# Editing an antibody Fv against a DUF952 domain-containing protein

An isoleucine in a short helical stretch gave this site a hydrophobic landmark among charged neighbours. The target was a DUF952 domain-containing protein from Alphaproteobacteria, and the binder was an antibody Fv. Every structure and outcome here came from computation, with nothing measured in an assay.

Target sequence: MRTIYKICDAAAWRDAERAAVYRGSADDARDGFIHFSTAPQLAGTLARHYAGKADLKLIAVDAAALGDRLRWEPSRGGELFPHLYGELPISAVTGVHDLATRPDGSHLVPELAP

Starting design: VH: QVQLVQSGAEVKKPGASVKVSCKASGYTSTIRLMHWVRQAPGQGLEYMGWIFLSSGFTNYAQKFQGRVTMTRDTSISTVYMEVRRLRSDDTAVYYCATLNYRYGVWGQGTLVTVSS VL: DIVMTQSPSSLSASVGDRVTITCRASQNVSNFLHWYQHEPGKAPKLLIYAASKLAGGVTSRFSGSGSGTDFTLTISTLQPEDFATYYCLQLMYLPGTFGGGTKVDIK

In silico complex, binder last:
Amino acid sequence: MRTIYKICDAAAWRDAERAAVYRGSADDARDGFIHFSTAPQLAGTLARHYAGKADLKLIAVDAAALGDRLRWEPSRGGELFPHLYGELPISAVTGVHDLATRPDGSHLVPELAP
Amino acid sequence: QVQLVQSGAEVKKPGASVKVSCKASGYTSTIRLMHWVRQAPGQGLEYMGWIFLSSGFTNYAQKFQGRVTMTRDTSISTVYMEVRRLRSDDTAVYYCATLNYRYGVWGQGTLVTVSS
Amino acid sequence: DIVMTQSPSSLSASVGDRVTITCRASQNVSNFLHWYQHEPGKAPKLLIYAASKLAGGVTSRFSGSGSGTDFTLTISTLQPEDFATYYCLQLMYLPGTFGGGTKVDIK
């Protein structure tokens, strides 16, 4: 099982729970796919895009469950990132974690499966 | 790893209500959604609805709107499903299930018999 | 609610036969289509998840294929223990939806 992660606002995740589907952030909509990260990529994603932001959730998904709509495409620095073309059904979610914020605005990433 | 244990069989009269419990044990931190499914005698499996354990949000299949209520008590890892205004065609075995991606865990089933 | 049309509704087959069961979804459910085996008096058993992935402990005689709206469950060499009713289930959009089932009877 290869787990990939979506970082999203707690409010957005609560809306996704109500709808039973996550449709992505405003940035995801602009780009045309939902951005995910692998566990090793999370620290970089948090530092570059979420520094100082509170009330975040970390959403775990098994990449194998997403099928052909999941593509591994180059992003910052040429590294391949998992991009989901389409919606994420809540039934595919394997875990939800709170991301605590340190006083300096950085995030405490929980211990994650590879 | 996860186990789902449901409350026992019930016999009810038409017009009554029934509330079935489903208690989770084991590695319960992996449970996000609880689904309810039933099977009436001689019929196929029928999806009833779901409850999201963290928030308590629910959604019901259209057939069950207005008659079914699902609730949870996270302090005892238990989900409840109640059917009101029972009819004889509500006689069925009712299952709770995680329907998780890879390891679908099902409760043992609860027979509800509705007879006059 | 998404409609799952499963066919055939029943079939008769002999031990050793290749059996094919289909499901069609009323709208795109990607690969969030699962196959269950069900015997009366028991809880349903997951066979195939995510359209094509074999569930743990399930014999490789079972396989699944398809994506989007059209899905197939195949039993390559039918065995005596495979006489049961089979259901597809979509979980792309909740509330989920079962197909009508396919009863596989001994010929």
């Amino acid at each position: 099982m290869r787990t990939i992660y979506k970082i999203c606002d707690a409010a957005a995740w609560r809306d996704a729970e109500r709808a039973a589907v996550y449709r992505g952030s405003a940035d995801d909509a602009r780009d045309g796919f939902i951005h995910f990260s692998t566990a090793p990529q999370l620290a970089g994603t948090l530092a570059r895009h979420y520094a100082g932001k509170a009330d975040l959730k970390l959403i775990a998904v098994d990449a194998a469950a997403l099928g052909d709509r999941l593509r591994w495409e180059p992003s910052r620095g040429g590294e391949l990132f998992p991009h989901l073309y389409g919606e994420l059904p809540i039934s595919a979610v394997t875990g939800v974690h709170d991301l605590a914020t340190r006083p300096d605005g950085s995030h405490l990433v929980p211990e994650l499966a590879p | 790893q996860v186990q789902l244990v449901q409350s026992g069989a019930e016999v009810k009269k038409p017009g009554a209500s029934v509330k079935v419990s489903c208690k989770a044990s084991g590695y319960t931190s992996t449970i996000r959604l609880m689904h309810w499914v039933r099977q009436a005698p001689g019929q196929g499996l029928e999806y009833m609805g779901w409850i999201f354990l963290s928030s308590g949000f629910t959604n019901y299949a259209q057939k069950f709107q207005g008659r079914v209520t699902m609730t949870r008590d996270t302090s005892i890892s238990t989900v409840y499903m109640e059917v009101r205004r029972l009819r004889s065609d509500d006689t069925a075995v009712y299952y709770c299930a995680t329907l998780n991606y890879r390891y679908g865990v099902w409760g043992q089933g609860t027979l509800v018999t509705v007879s006059s | 609610d998404i409609v799952m049309t499963q066919s055939p509704s029943s079939l008769s087959a002999s031990v050793g036969d290749r059996v094919t069961i289909t499901c069609r979804a009323s709208q795109n459910v990607s690969n969030f289509l699962h196959w269950y085996q069900h015997e009366p008096g028991k809880a349903p058993k997951l066979l195939i998840y995510a359209a094509s992935k074999l569930a743990g402990g399930v014999t490789s005689r079972f396989s699944g294929s398809g994506s989007g709206t059209d899905f197939t469950l195949t039993i390559s060499t039918l065995q005596p223990e495979d006489f049961a009713t089979y259901y597809c289930l979509q979980l792309m959009y909740l509330p989920g939806t079962f197909g009508g089932g396919t009863k596989v009877d001994i010929k």

H: and L: mark the binder's heavy and light chains, each numbered sequentially, and target residues carry no prefix. Each variant was built on the incumbent, the best design at that point.

## H:F52R, L:F32Y and L:L91T

H:F52 lay against E17 and I90, L:F32 covered L66, P89 and A92, and the L:L91 backbone hydrogen-bonded to S91. The variant underperformed the starting design by a wide margin in silico. No reliable pose emerged, but three more polar side chains may have suited this largely nonpolar patch poorly.

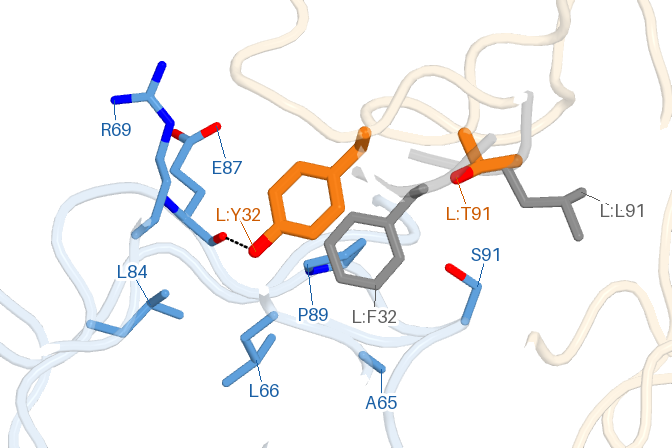
L:F32Y and L:L91T are shown with old side chains in gray, new ones in orange, and target residues including L66, P89 and S91 in blue. Only one of the repeated predictions is pictured each time, with dashes for its possible hydrogen bonds; the discussion ignores those that don't recur across predictions.

## H:S55E, H:Y101K and L:N31Y

All three original residues made hydrogen bonds: H:S55 to E17, H:Y101 to D62, and L:N31 to the A65 backbone. Their replacement underperformed in silico and left the binding geometry uncertain. Repulsion between the new glutamate and E17 was one plausible cause.

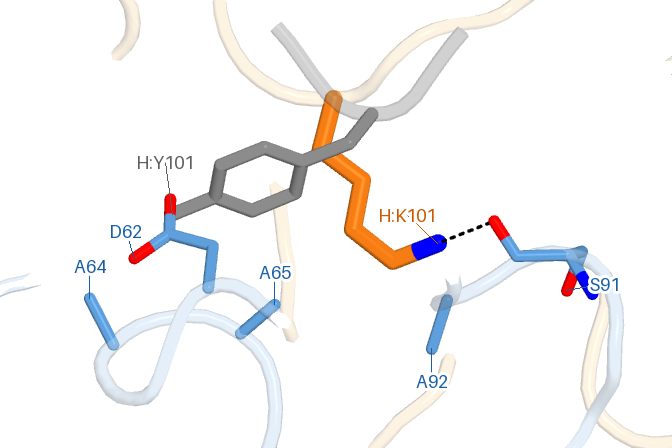
H:Y101K is shown near D62, A65 and A92.

## L:F32R and L:Y93E

L:F32 rested on L66, P89 and A92, while L:Y93 hydrogen-bonded to E87. In silico, this pair underperformed severely. The new contacts could not be assigned, though arginine on a hydrophobic patch and glutamate beside E87 both seemed poor matches.

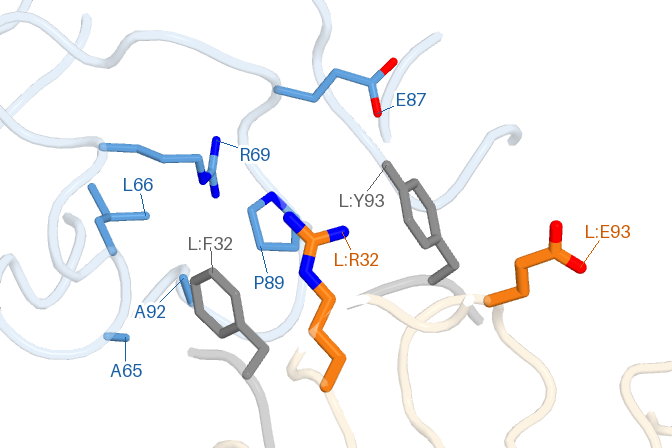
L:F32R and L:Y93E appear with L66, E87, P89 and A92.

## H:S55Y, H:Y101V and L:N31Y

These edits replaced the hydrogen-bond partners of E17, D62 and the A65 backbone, respectively. The variant roughly matched the incumbent in silico and was not kept. H:Y55 lay against R14 and E17, H:V101 met A92, and L:Y31 contacted G67 through R69, hydrogen-bonding to D68. Elsewhere, H:L33 reached S91 and L:S30 lost R69. The new contacts may have offset the lost ones.

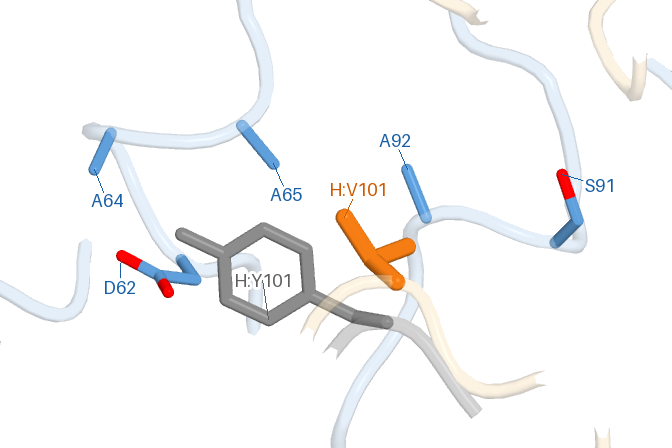
H:Y101V is drawn among D62, A65 and A92.

## L:Y93F

This edit removed only the hydroxyl of L:Y93, a CDR-L3 residue hydrogen-bonded to E87. The result underperformed in silico. No dependable pose was available, but the loss suggested that this bond mattered in the starting interface.

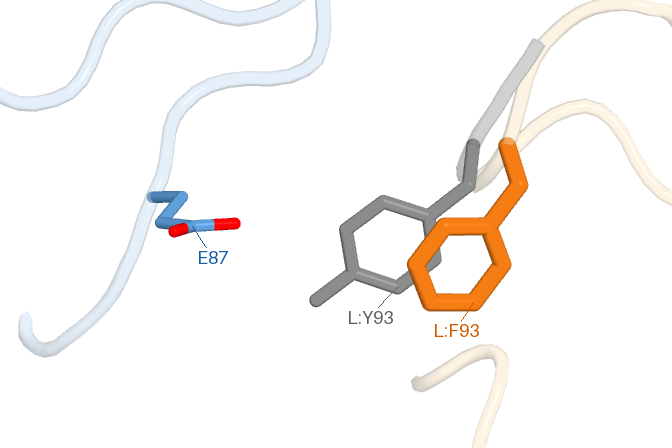
L:Y93F is shown beside E87.

## H:F52K and H:Y101K

H:F52 had contacted E17 and I90, and H:Y101 had contacted D62 and A65. The double lysine variant greatly underperformed in silico and could not be placed with confidence. Nearby acidic residues apparently did not repay the cost of bringing two charges into the interface.

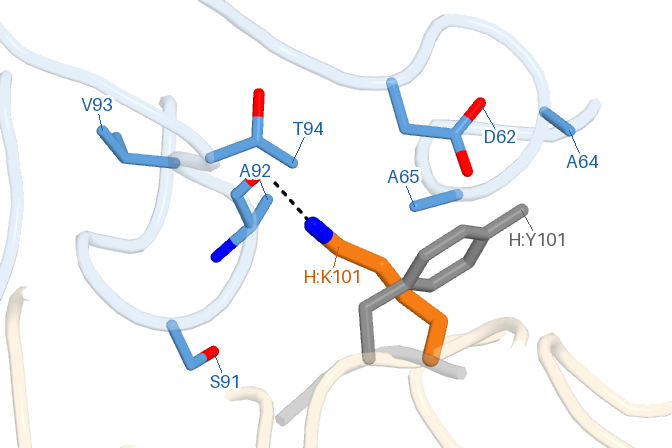
H:Y101K appears with D62, A65 and T94.

## H:S55E, L:F32T and L:A50G

H:S55 hydrogen-bonded to E17, L:F32 spanned L66, P89 and A92, and L:A50 touched A65. Together, the edits underperformed heavily in silico. The pose was unresolved, but two smaller side chains probably gave up packing, and glutamate may have repelled E17.

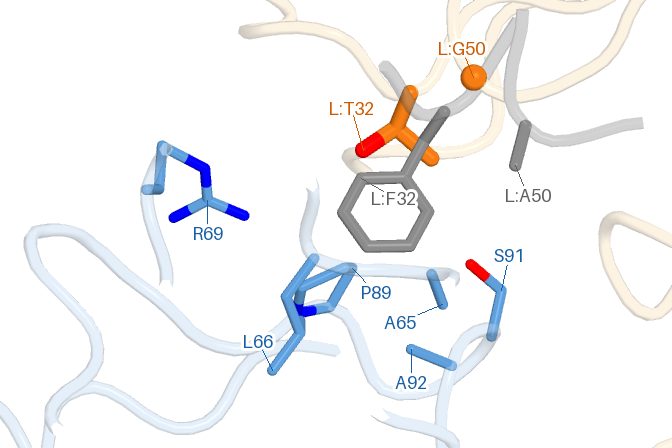
L:F32T and L:A50G are drawn with A65, L66, P89 and A92.

## H:W50Y and H:S55D

In CDR-H2, H:W50 sat against A20 and H:S55 bonded to E17. This variant underperformed by a large margin in silico, with no trustworthy pose. A smaller aromatic ring, a carboxylate facing E17, or both could have been responsible.

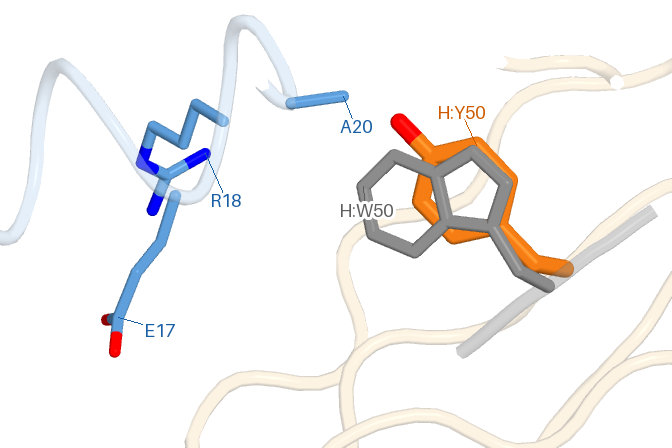
H:W50Y is shown near E17, R18 and A20.

## H:S54N

H:S54 only grazed E17. With asparagine there, the design performed on a par with the incumbent in silico and was set aside. H:N54 remained just as marginal, consistent with a tolerant edge position, while L:K53 gained a contact with A64.

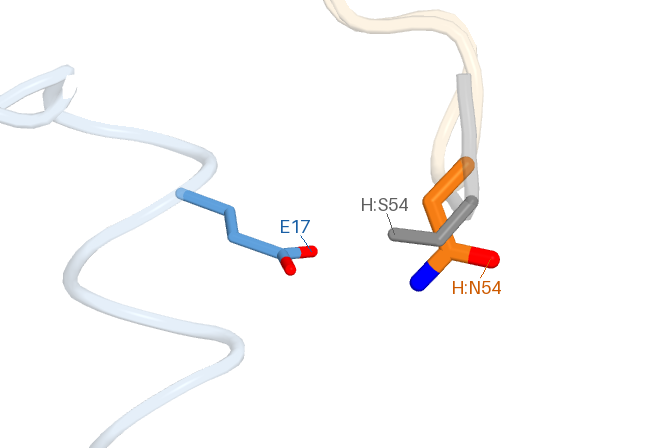
H:S54N appears next to E17.

## H:W50Y, H:F57Q and L:M92E

H:W50 touched A20, H:F57 lay along E17 and R18, and L:M92 contacted E87 and P89. The combination strongly underperformed in silico. Its contacts were uncertain, leaving reduced hydrophobic packing and repulsion from E87 as possible explanations.

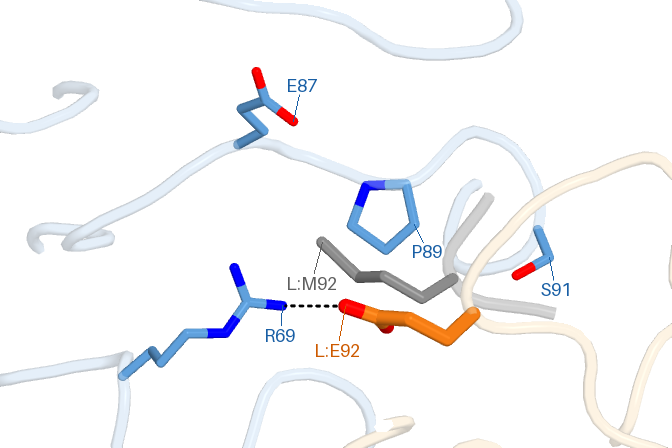
L:M92E is drawn with R69, E87 and P89.

## H:R32Y and H:S54N

H:R32, in CDR-H1, brushed the stretch from V93 to V96, and H:S54 scarcely reached E17. The variant outperformed the starting design in silico and became the incumbent. H:Y32 packed against V93 and V96 and hydrogen-bonded to W13 and E17, while H:N54 stayed peripheral. H:W50 gained contacts with I90 and S91, and H:Y101 bonded to S91 but no longer packed against D62. L:N31 lost its bond to A65, and L:F32 its contact with A92.

Because H:S54N alone had been neutral, the tyrosine probably supplied the gain. Its ring suited the two valines, and its hydroxyl could both donate and accept a hydrogen bond.

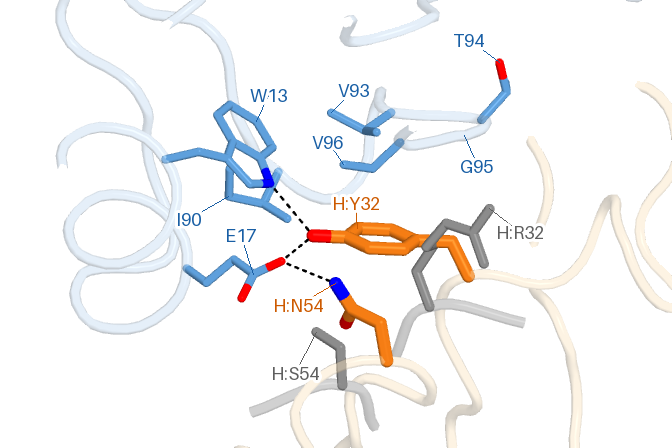
H:R32Y and H:S54N are shown with W13, E17, V93 and V96.

## H:S29P

H:S29 had no persistent contact with the target. Proline left performance essentially unchanged in silico and was not carried forward. It made no lasting contact either, which suggested that the loop tolerated a stiffer residue here without benefiting.

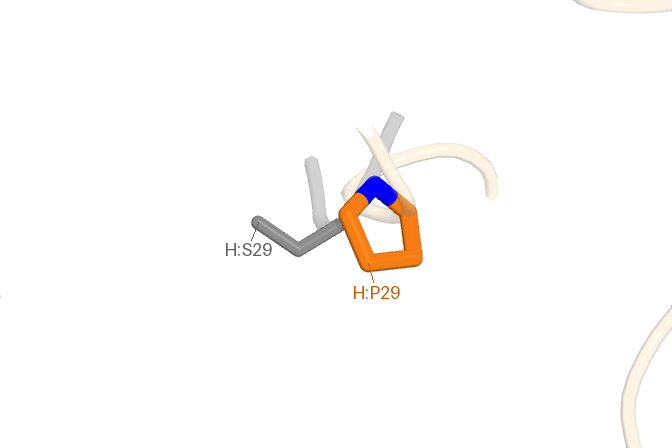
H:S29P is shown with no target residue close enough to draw.

## H:F52V, L:S30D and L:Y93F

H:F52 contacted E17 and I90, L:S30 hydrogen-bonded to R69, and L:Y93 by now only skimmed E87. In silico, the variant outperformed the incumbent by a wide margin, and all three edits were kept. L:D30 formed a salt bridge with R69, H:V52 retained only E17, and L:F93 had no stable target contact. L:L94 shifted from A20 to I90 and S91, while H:W50 lost S91 and L:Y49 lost A65.

The charge pair was a plausible contributor, and the smaller valine may have let the chains settle differently around I90, but neither edit was tested alone. L:Y93F, unfavorable earlier, may have cost less once the bond to E87 had faded.

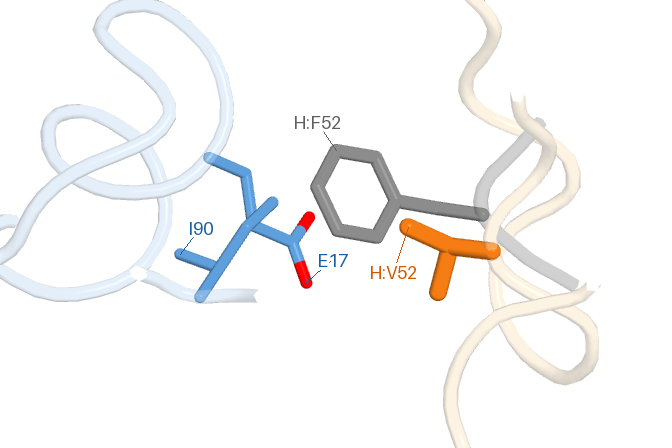
H:F52V is drawn beside E17 and I90.

## H:T30N, L:A50N and L:L91F

H:T30 lightly touched T94, L:A50 just reached A64 and A65, and the L:L91 backbone bonded to S91. This set underperformed sharply in silico. Without a credible pose, crowding by the larger light-chain residues remained only a conjecture.

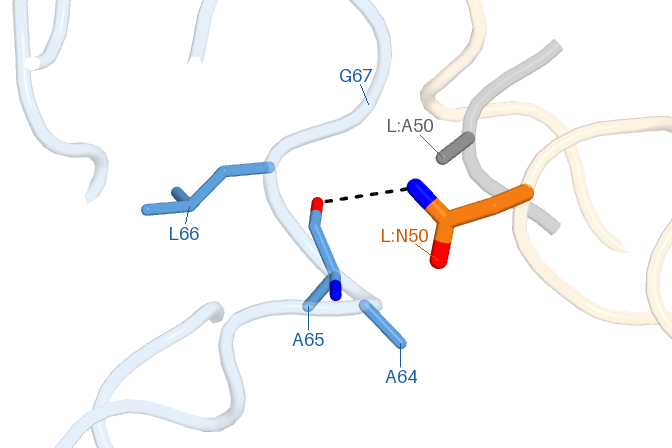
L:A50N appears with A64, A65, L66 and G67.

## H:N100G

H:N100, in CDR-H3, made no sustained target contact. The glycine variant outperformed the incumbent in silico and replaced it. H:G100 had no steady contact either, but neighbouring H:Y101 reached T94, L:Y49 hydrogen-bonded to D62, and L:K53 met A64. The effect was probably indirect, with glycine freeing space or allowing a different loop conformation.

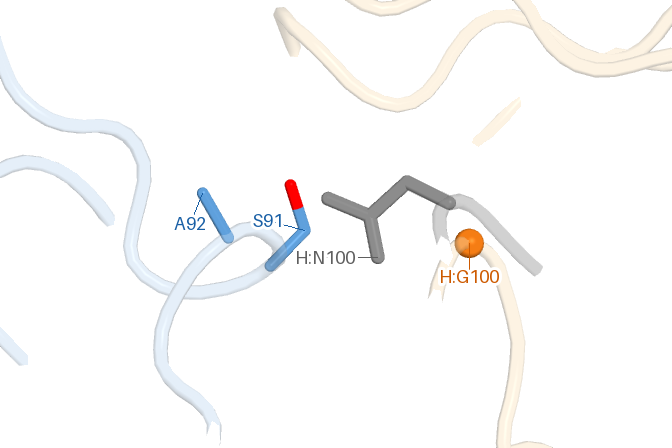
H:N100G is shown near S91 and A92.

## The final design

The best design carried H:R32Y, H:F52V, H:S54N, H:N100G, L:S30D and L:Y93F. It far outperformed the starting design in silico, and its interface was predicted with confidence.

Final design: VH: QVQLVQSGAEVKKPGASVKVSCKASGYTSTIYLMHWVRQAPGQGLEYMGWIVLNSGFTNYAQKFQGRVTMTRDTSISTVYMEVRRLRSDDTAVYYCATLGYRYGVWGQGTLVTVSS VL: DIVMTQSPSSLSASVGDRVTITCRASQNVDNFLHWYQHEPGKAPKLLIYAASKLAGGVTSRFSGSGSGTDFTLTISTLQPEDFATYYCLQLMFLPGTFGGGTKVDIK

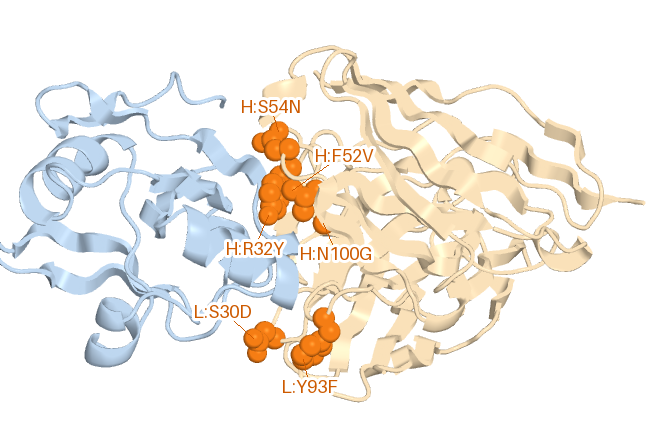
The whole complex is shown with the target in pale blue, the binder in pale orange, and side chains that differ from the start as orange spheres.

## What this target wanted from a binder

The predictions favored a hydrophobic centre. H:L33, H:W50 and L:L94 gathered around I90, L:F32 covered L66, P89 and A92, L:M92 met P89, and the L:L91 backbone bonded to S91. Around that centre, they favored tyrosine at H:32 to link W13 and E17 with V93 and V96, and aspartate at L:30 opposite R69. Uncharged H:V52, H:S55 and H:F57 lined E17, and glycine was preferred to asparagine at H:100.

The predictions disfavored variants with acidic residues facing E17 or E87, basic residues at H:52, H:101 or L:32, or replacements of H:W50, L:F32, L:A50 or L:L91. Those edits always came in combinations, so each warning was an inference from the overall pattern.